Student: The site on RimM, a ribosome maturation factor from Clostridium botulinum, mixes greasy patches with acidic side chains and exposed backbone. How does a nanobody cover the grease while giving the polar groups partners?

The target is: MEEIFKVGQIVNTHGIKGEVKVYPLTEDVNKFKKLKNVLIDGKERNIQSVKFQKDRVILKIEGIDTMNDAETYKQKYIEIFRSNAPKLEADTHYVVDLVGCMVYDSDNVELGKIFDVISTPSNDVYWIKEPKQLLIPVLKDIVLDINIDNKKIVIKPVRQWQDED

The starting nanobody is: EVQLVESGGGVVQPGGSLRLSCAASGFFNARWSRHWVRQAPGKGPEWVSSIHNWPWMRLYADSVKGRFTISRDNSKNTLYLQMNSLRPEDTALYYCARTLSLEFFWHVLAPDESYSSQGTLVTVSS

A model of the two together, with the target as the first chain:
Amino acid sequence: MEEIFKVGQIVNTHGIKGEVKVYPLTEDVNKFKKLKNVLIDGKERNIQSVKFQKDRVILKIEGIDTMNDAETYKQKYIEIFRSNAPKLEADTHYVVDLVGCMVYDSDNVELGKIFDVISTPSNDVYWIKEPKQLLIPVLKDIVLDINIDNKKIVIKPVRQWQDED
Amino acid sequence: EVQLVESGGGVVQPGGSLRLSCAASGFFNARWSRHWVRQAPGKGPEWVSSIHNWPWMRLYADSVKGRFTISRDNSKNTLYLQMNSLRPEDTALYYCARTLSLEFFWHVLAPDESYSSQGTLVTVSS
Repeated sequence: MEEIFKVGQIVNTHGIKGEVKVYPLTEDVNKFKKLKNVLIDGKERNIQSVKFQKDRVILKIEGIDTMNDAETYKQKYIEIFRSNAPKLEADTHYVVDLVGCMVYDSDNVELGKIFDVISTPSNDVYWIKEPKQLLIPVLKDIVLDINIDNKKIVIKPVRQWQDED
Repeated sequence: EVQLVESGGGVVQPGGSLRLSCAASGFFNARWSRHWVRQAPGKGPEWVSSIHNWPWMRLYADSVKGRFTISRDNSKNTLYLQMNSLRPEDTALYYCARTLSLEFFWHVLAPDESYSSQGTLVTVSS
């Protein structure tokens, strides 16, 4: 079963020629310019045009040609196959692949699963909530290994990068 | 480019109050869950508070619950932390953050080779 990523949600119609307003589910809305084919209700459809309006993406989608057509698609998700996602640079990972990875230290102590990844002005942070809350600065000196296939991340022991007082 | 700029820190006596601000640009505040994180000298980062896309959901660490209030003004693209009844253990560098969770998939993320502190310093001392 090929993995599918949600990249947007249709929230309204746009105009009388079947365009739809899409709420992007990605940080960089410009990524929609590179999408040629998407999934809606599991059916492949070609993207005919992409426009931007404030914080919405306006799409013209093959086979959706009137306002009445577009209305039937409200609240539906726009998806892509993972194989059509942009190829990542070295040492770059999708956040969806990091969430749920189990984190160990280099002494094989289990610390918990990544709940979320948060962005700060200085560096990104892995957030573990359970069994004990831990925020891990995503730095080369702290994060030793990321194995997405095995859903395993290895960090330096916590005592090596923060005091326990 | 995404920019987050914190302000409002300073030196205050125990029991005092401060209001921190985080001005944001390069993204729409209403799309992202926002957080305050702090880091005391020699300690690791500590989550303080979160506010989610819906204004009805605000979360606080047990150590600050009842004393700190998170809020945001989407028209100014600004996040706030009102800190009352400050204690010496609240002394830390405070910085704001935004989530990169599954709801905003697909995002390219890489480990950073450098570590630097940015944020606004709060010192609580007599």

Tutor: Largely through its long third binding loop, CDR3, helped by the neighbouring framework. Every verdict on binding here comes from a computed assessment of a predicted structure, and neither is measured. Numbering runs sequentially along each chain, without an antibody scheme. Each candidate is built on and compared with the reference, the best design so far.

Student: What does T to Y at position 99, early in CDR3, do?

Tutor: Predicted binding is far weaker. Binder T99 hydrogen-bonds to target D116, whereas the tyrosine candidate cannot be placed reliably. A large ring may not fit where the small hydroxyl side chain does.

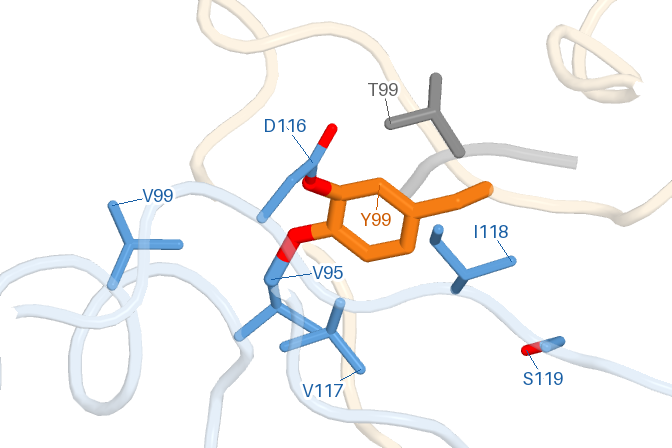
T to Y at position 99, old side chain gray and new orange, with target residues including D116, V117 and I118 in blue. The close-ups each come from a single predicted structure, whose polar contacts are dashed; the text goes by what most predictions agree on, which may be fewer bonds.

Student: And L to P at position 102, further along the loop?

Tutor: The calculation strongly disfavors it. Binder L102 has no consistent target contact, yet proline leaves the complex without a dependable arrangement. Its restricted backbone may distort the loop.

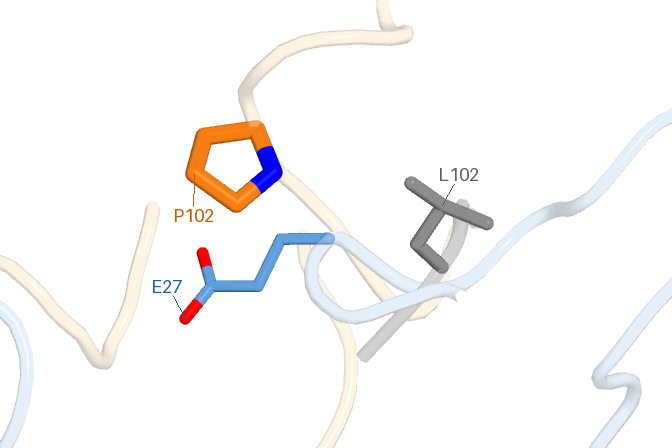
L to P at position 102 near target E27, with the old binder overlaid on the new pose.

Student: What about R to I at position 31, in CDR1?

Tutor: That candidate is far less likely to bind, by the model. Binder R31 has no regular partner on the target, and the isoleucine version has no trustworthy placement. The contacts don't explain the drop.

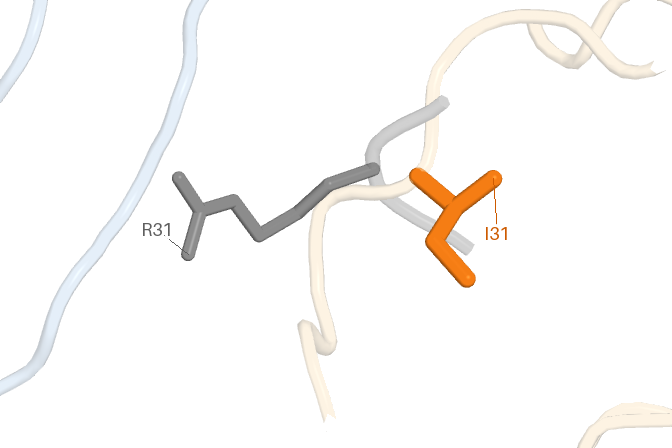
R to I at position 31, with the old binder overlaid on the new pose.

Student: Back in CDR3, how does F to L at position 105 fare?

Tutor: It probably underperforms in silico. Binder F105 rests against target V96; leucine lies against target V95 and makes a backbone hydrogen bond with V96. Meanwhile, framework contacts with target W127, Q162 and D163 disappear, which may outweigh the gains.

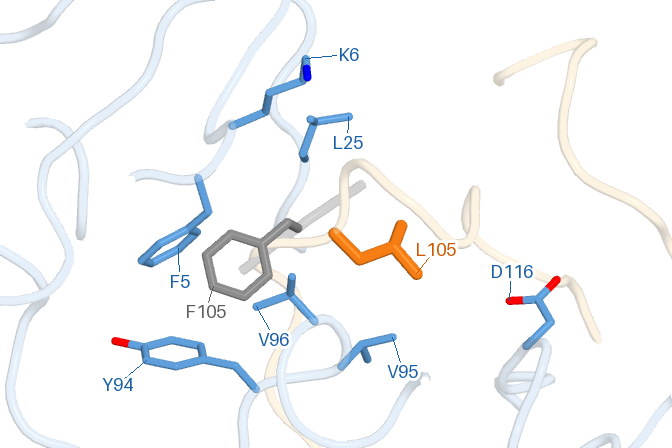
F to L at position 105, with target L25, V95 and V96.

Student: Take P to L at position 111, later in the same loop.

Tutor: The modelled interaction gets much weaker. Binder P111 sits against target V138, and with leucine no convincing complex emerges. Leucine may fit this stretch poorly, though there are no reliable new contacts to show how.

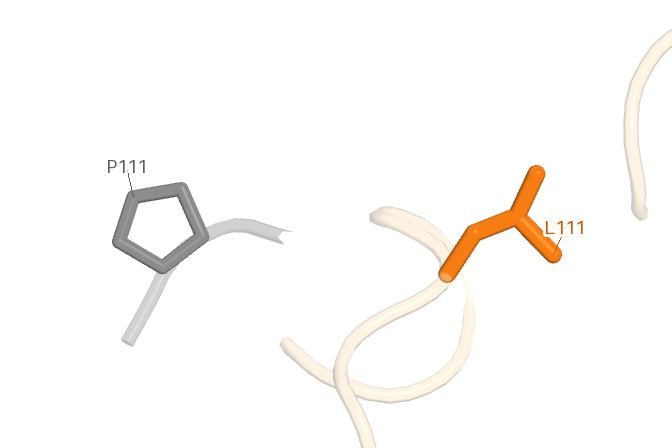
P to L at position 111, with the old binder superimposed on the new pose.

Student: What happens with F to I at position 105?

Tutor: It is heavily disfavored by the calculation. Phenylalanine's contact with target V96 gives way to an uncertain placement of the binder. Isoleucine branches next to the backbone, which may be more awkward here than leucine's shape.

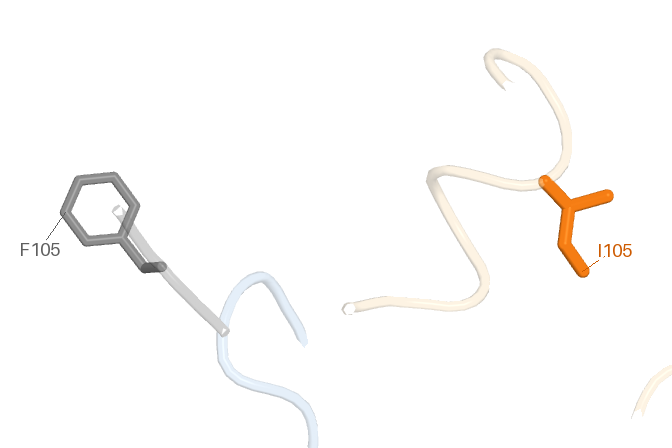
F to I at position 105, with the old binder superimposed on the new pose.

Student: And H to W at position 35, where CDR1 meets the framework?

Tutor: Predicted binding is weaker. Binder H35 touches target W127, and tryptophan also reaches target I118 and L135. But binder W47 loses target W127, and binder A97 loses target I118. The larger ring seems to gain contacts at its neighbours' expense.

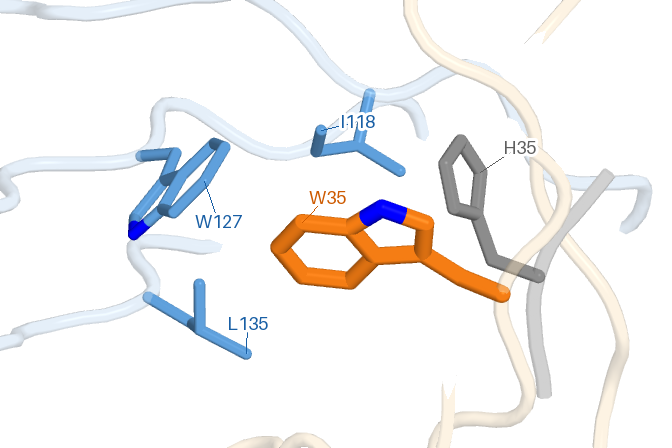
H to W at position 35, with target I118, W127 and L135.

Student: How about S to F at position 50, at the start of CDR2?

Tutor: It underperforms in silico. Binder S50 only grazes target W127, and the phenylalanine candidate finds no reliable position. There may be too little room for a ring.

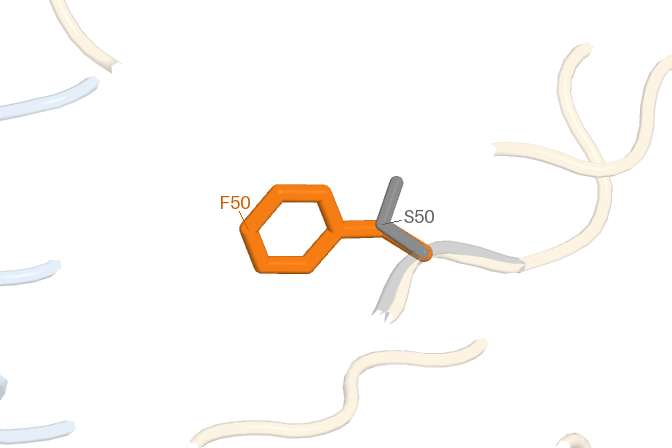
S to F at position 50, with the old binder overlaid on the new pose.

Student: Suppose F to Y at position 28, in CDR1, comes with H to I at position 35.

Tutor: The pair is less likely to bind, by the model. Neither residue at binder position 28 holds a target contact. Isoleucine keeps target W127 and adds I118, but the binder shifts, and its Y95 and A97 lose target T120 and I118, respectively. Neither mutation can be blamed alone.

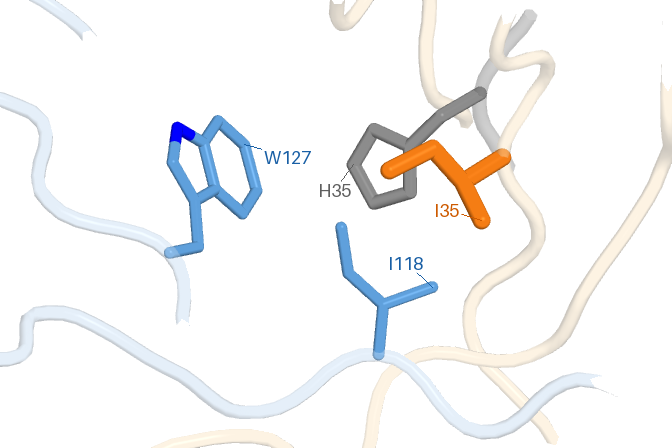
H to I at position 35, with target I118 and W127.

Student: What about R to K at position 98, at the base of CDR3, with P to W at position 111?

Tutor: Predicted binding is about unchanged, so the start remains the reference. Lysine preserves the salt bridge to target E27 and the backbone bond to target S119. Tryptophan trades target V138 for a broader patch including L139, V143 and I146. Losses nearby, such as binder E113's salt bridge to target K140, may cancel that gain.

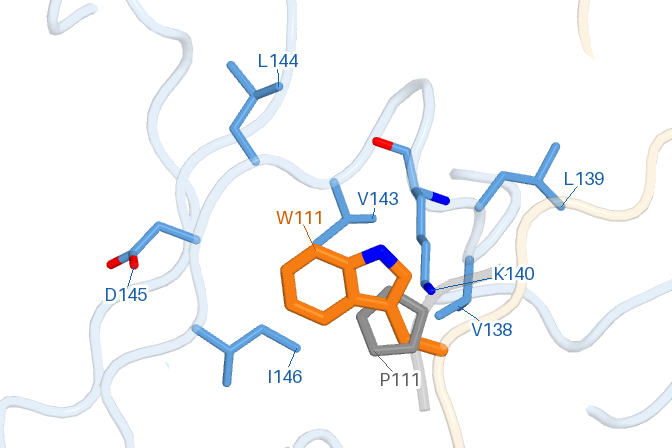
P to W at position 111, with target V138, L139, K140, V143 and I146.

Student: And F to H at position 105?

Tutor: The calculation favors it, and it becomes the reference. Where phenylalanine leans on target V96, histidine merely brushes target K6, L25 and V96. However, binder W106 gains contact with target F5 and a backbone hydrogen bond to target K31. A smaller, more polar ring may let its neighbour settle in.

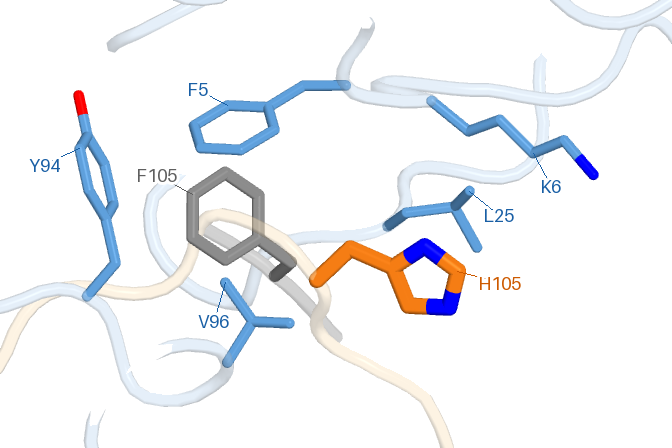
F to H at position 105, with target F5, K6, L25 and V96.

Student: With that histidine in place, what does S to I at position 101 do?

Tutor: It performs about the same in silico and is not kept. Serine hydrogen-bonds to target D116, which isoleucine hardly reaches. The binder shifts, and CDR1 gains contacts with target Y23 and P24, perhaps compensating.

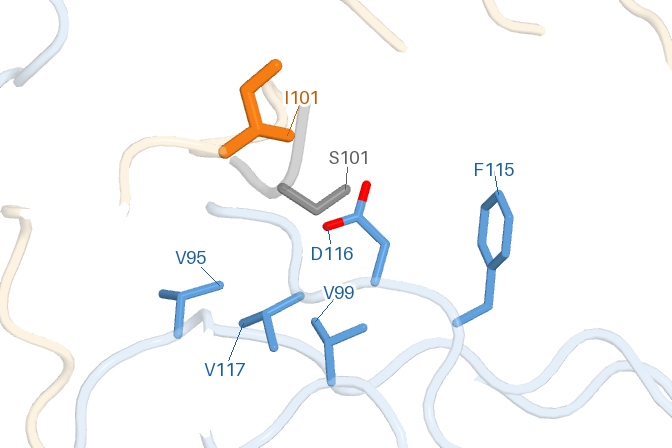
S to I at position 101, with target V95, V99 and D116.

Student: How does R to N at position 98 fare?

Tutor: The modelled interaction is essentially level, and arginine stays. Asparagine gives up the salt bridge to target E27 but retains the backbone bond to target S119. That suggests the positive charge is dispensable in this setting.

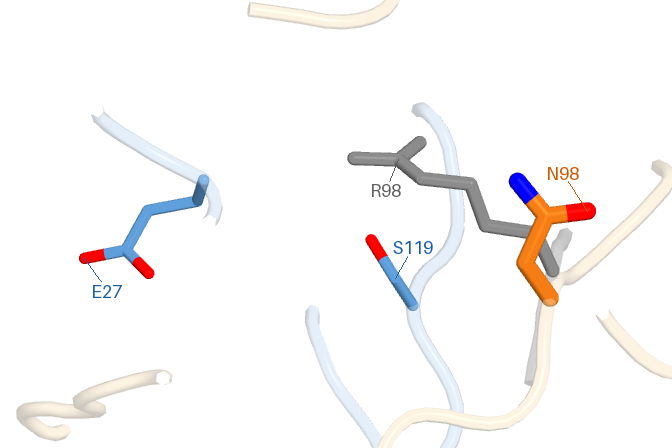
R to N at position 98, with target E27 and S119.

Student: Consider L to M at position 100 together with H to P at position 105.

Tutor: Predicted binding is slightly stronger, and both carry forward. Methionine keeps leucine's contacts with target V95, V117 and S119, drops I118 and adds a backbone hydrogen bond to D116. Proline replaces histidine's glancing contacts by resting on target L25 and bonding, backbone to backbone, with target V96. It may steady this bend, but the credit belongs to the pair.

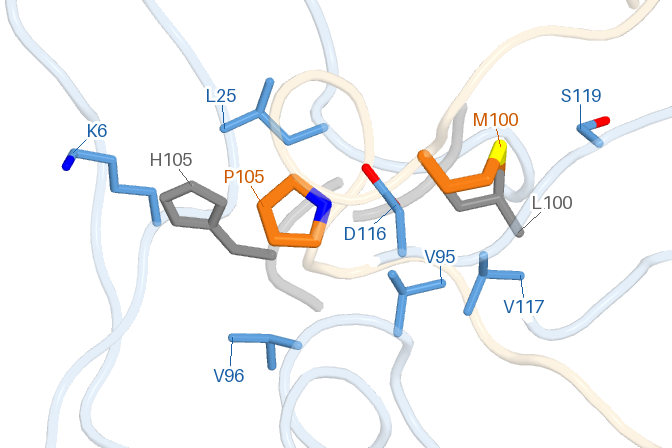
L to M at position 100 and H to P at position 105, with target L25, V95, V96, D116 and V117.

Student: What about M to F at position 100 with E to V at position 103?

Tutor: This candidate underperforms badly in silico. Phenylalanine keeps most of methionine's contacts and reaches target E27, but loses the bond to target D116. Valine presses against target L25, which glutamate only skims. CDR1 contacts around target Y23 and R56 also rearrange. The added greasy contact may unsettle the fit, though the size of the drop is hard to explain.

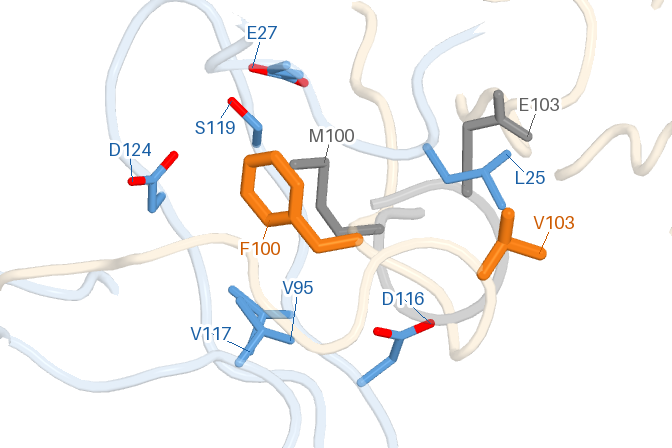
M to F at position 100 and E to V at position 103, with target L25, E27, V95 and D116.

Student: And H to A at position 35 with H to Y at position 107, midway along CDR3?

Tutor: The calculation has no real preference, so neither is kept. Alanine gives up target W127. Tyrosine stays against target E27 and keeps the backbone bond to target V95, though histidine's hydrogen bond to E27 goes. The mutations could each be harmless or could offset one another.

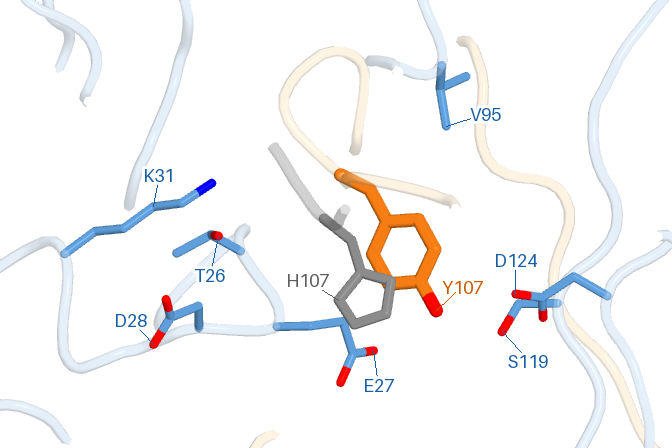
H to Y at position 107, with target E27, K31 and V95.

Student: What does V to S at position 108 do?

Tutor: It outperforms the reference in silico and replaces it. Valine touches target K31, L88, T92 and Y94, while serine keeps only L88 and Y94. Next door, binder H107 gains a backbone bond with target L25, and further off, binder K43 forms a salt bridge with target D165. Less bulk may let the loop's backbone seat better.

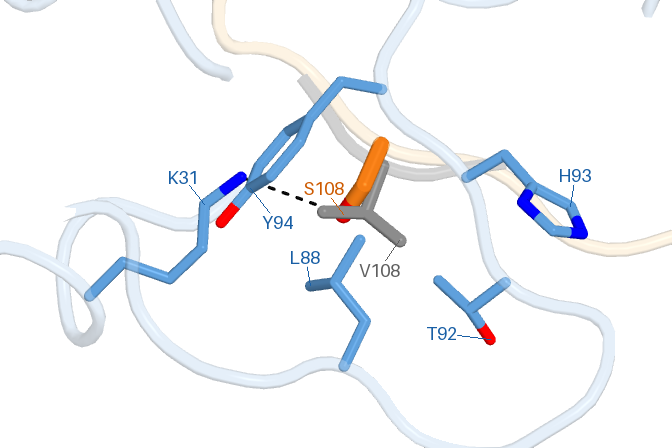
V to S at position 108, with target K31, L88, T92 and Y94.

Student: How about H to R at position 107 with E to A at position 113, late in CDR3?

Tutor: The modelled interaction gets weaker. Arginine makes salt bridges with target E27 and D124 but lacks histidine's backbone bond to target L25. Alanine removes glutamate's salt bridge to target K140. The new charge pairs apparently don't repay the losses, although the two effects cannot be separated.

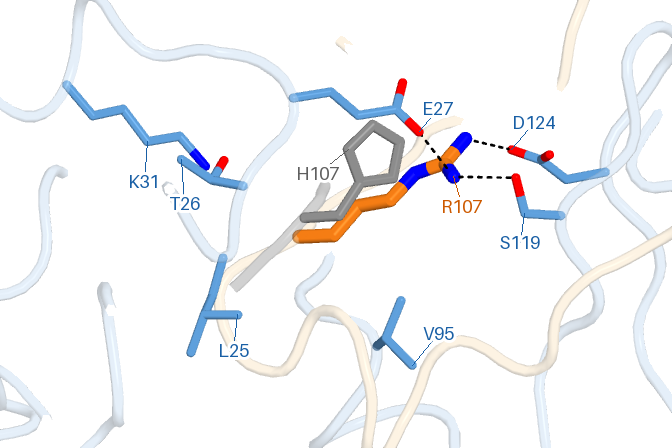
H to R at position 107, with target L25, E27, S119 and D124.

Student: And S to I at position 101, on the current reference?

Tutor: Here it is disfavored by the calculation. Isoleucine nestles against target V95, V96 and V99 and keeps the backbone bond to target D116, but loses serine's side-chain bond to it. Binder F27 also loses target Y23 and R56. Since the same mutation is neutral on an earlier reference, its cost seems to depend on the surrounding loop.

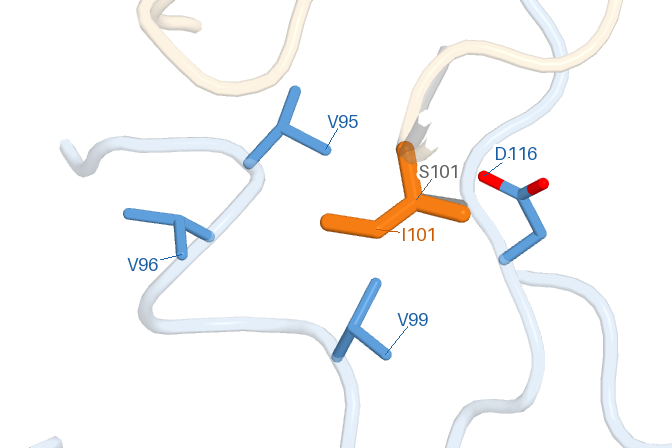
S to I at position 101, with target V95, V96, V99 and D116.

Student: Which design ranks highest overall?

Tutor: The one carrying L to M at position 100, F to P at position 105 and V to S at position 108. Its predicted binding is far stronger than the start's, with moderate confidence in the modelled interface.

Its sequence is: EVQLVESGGGVVQPGGSLRLSCAASGFFNARWSRHWVRQAPGKGPEWVSSIHNWPWMRLYADSVKGRFTISRDNSKNTLYLQMNSLRPEDTALYYCARTMSLEFPWHSLAPDESYSSQGTLVTVSS

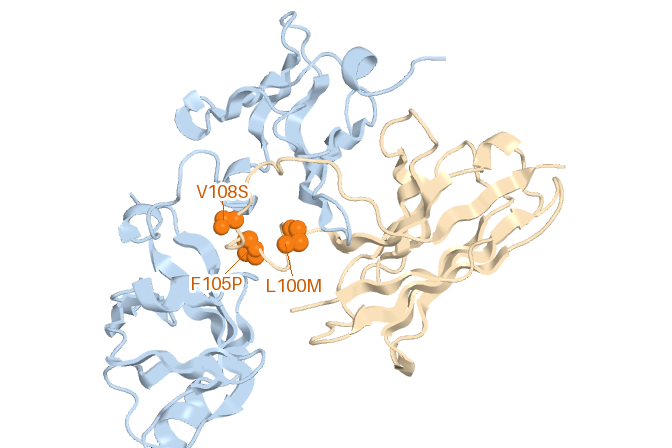
The whole final complex, with the target pale blue, the binder pale orange and side chains that differ from the start as orange spheres.

Student: So what does this target want from a binder?

Tutor: The predictions favor a CDR3 that pairs with the target's backbone, through binder positions 98, 100, 105 to 107, 109 and 112. Binder W106 fills a largely hydrophobic patch including target F5, V7 and Y94, and binder L109 covers target L98 and V117, though neither binder residue is varied here. The framework lies over target W127, L135 and P137.

Around those anchors, the calculation prefers small hydroxyl side chains at binder positions 99 and 101, beside target D116, and serine at 108. At 105 it favors histidine, or proline together with a flexible methionine at 100. The top design also keeps H107 and E113, while position 98 tolerates losing its charge.

The predictions argue against large rings at binder positions 35, 50 and 99, isoleucine at 31 and 105, probably leucine at 105, proline at 102, leucine at 111, and F100 combined with V103. Extra contact from a single side chain is a poor guide here, because the modelled outcome seems to depend as much on what its neighbours gain or lose.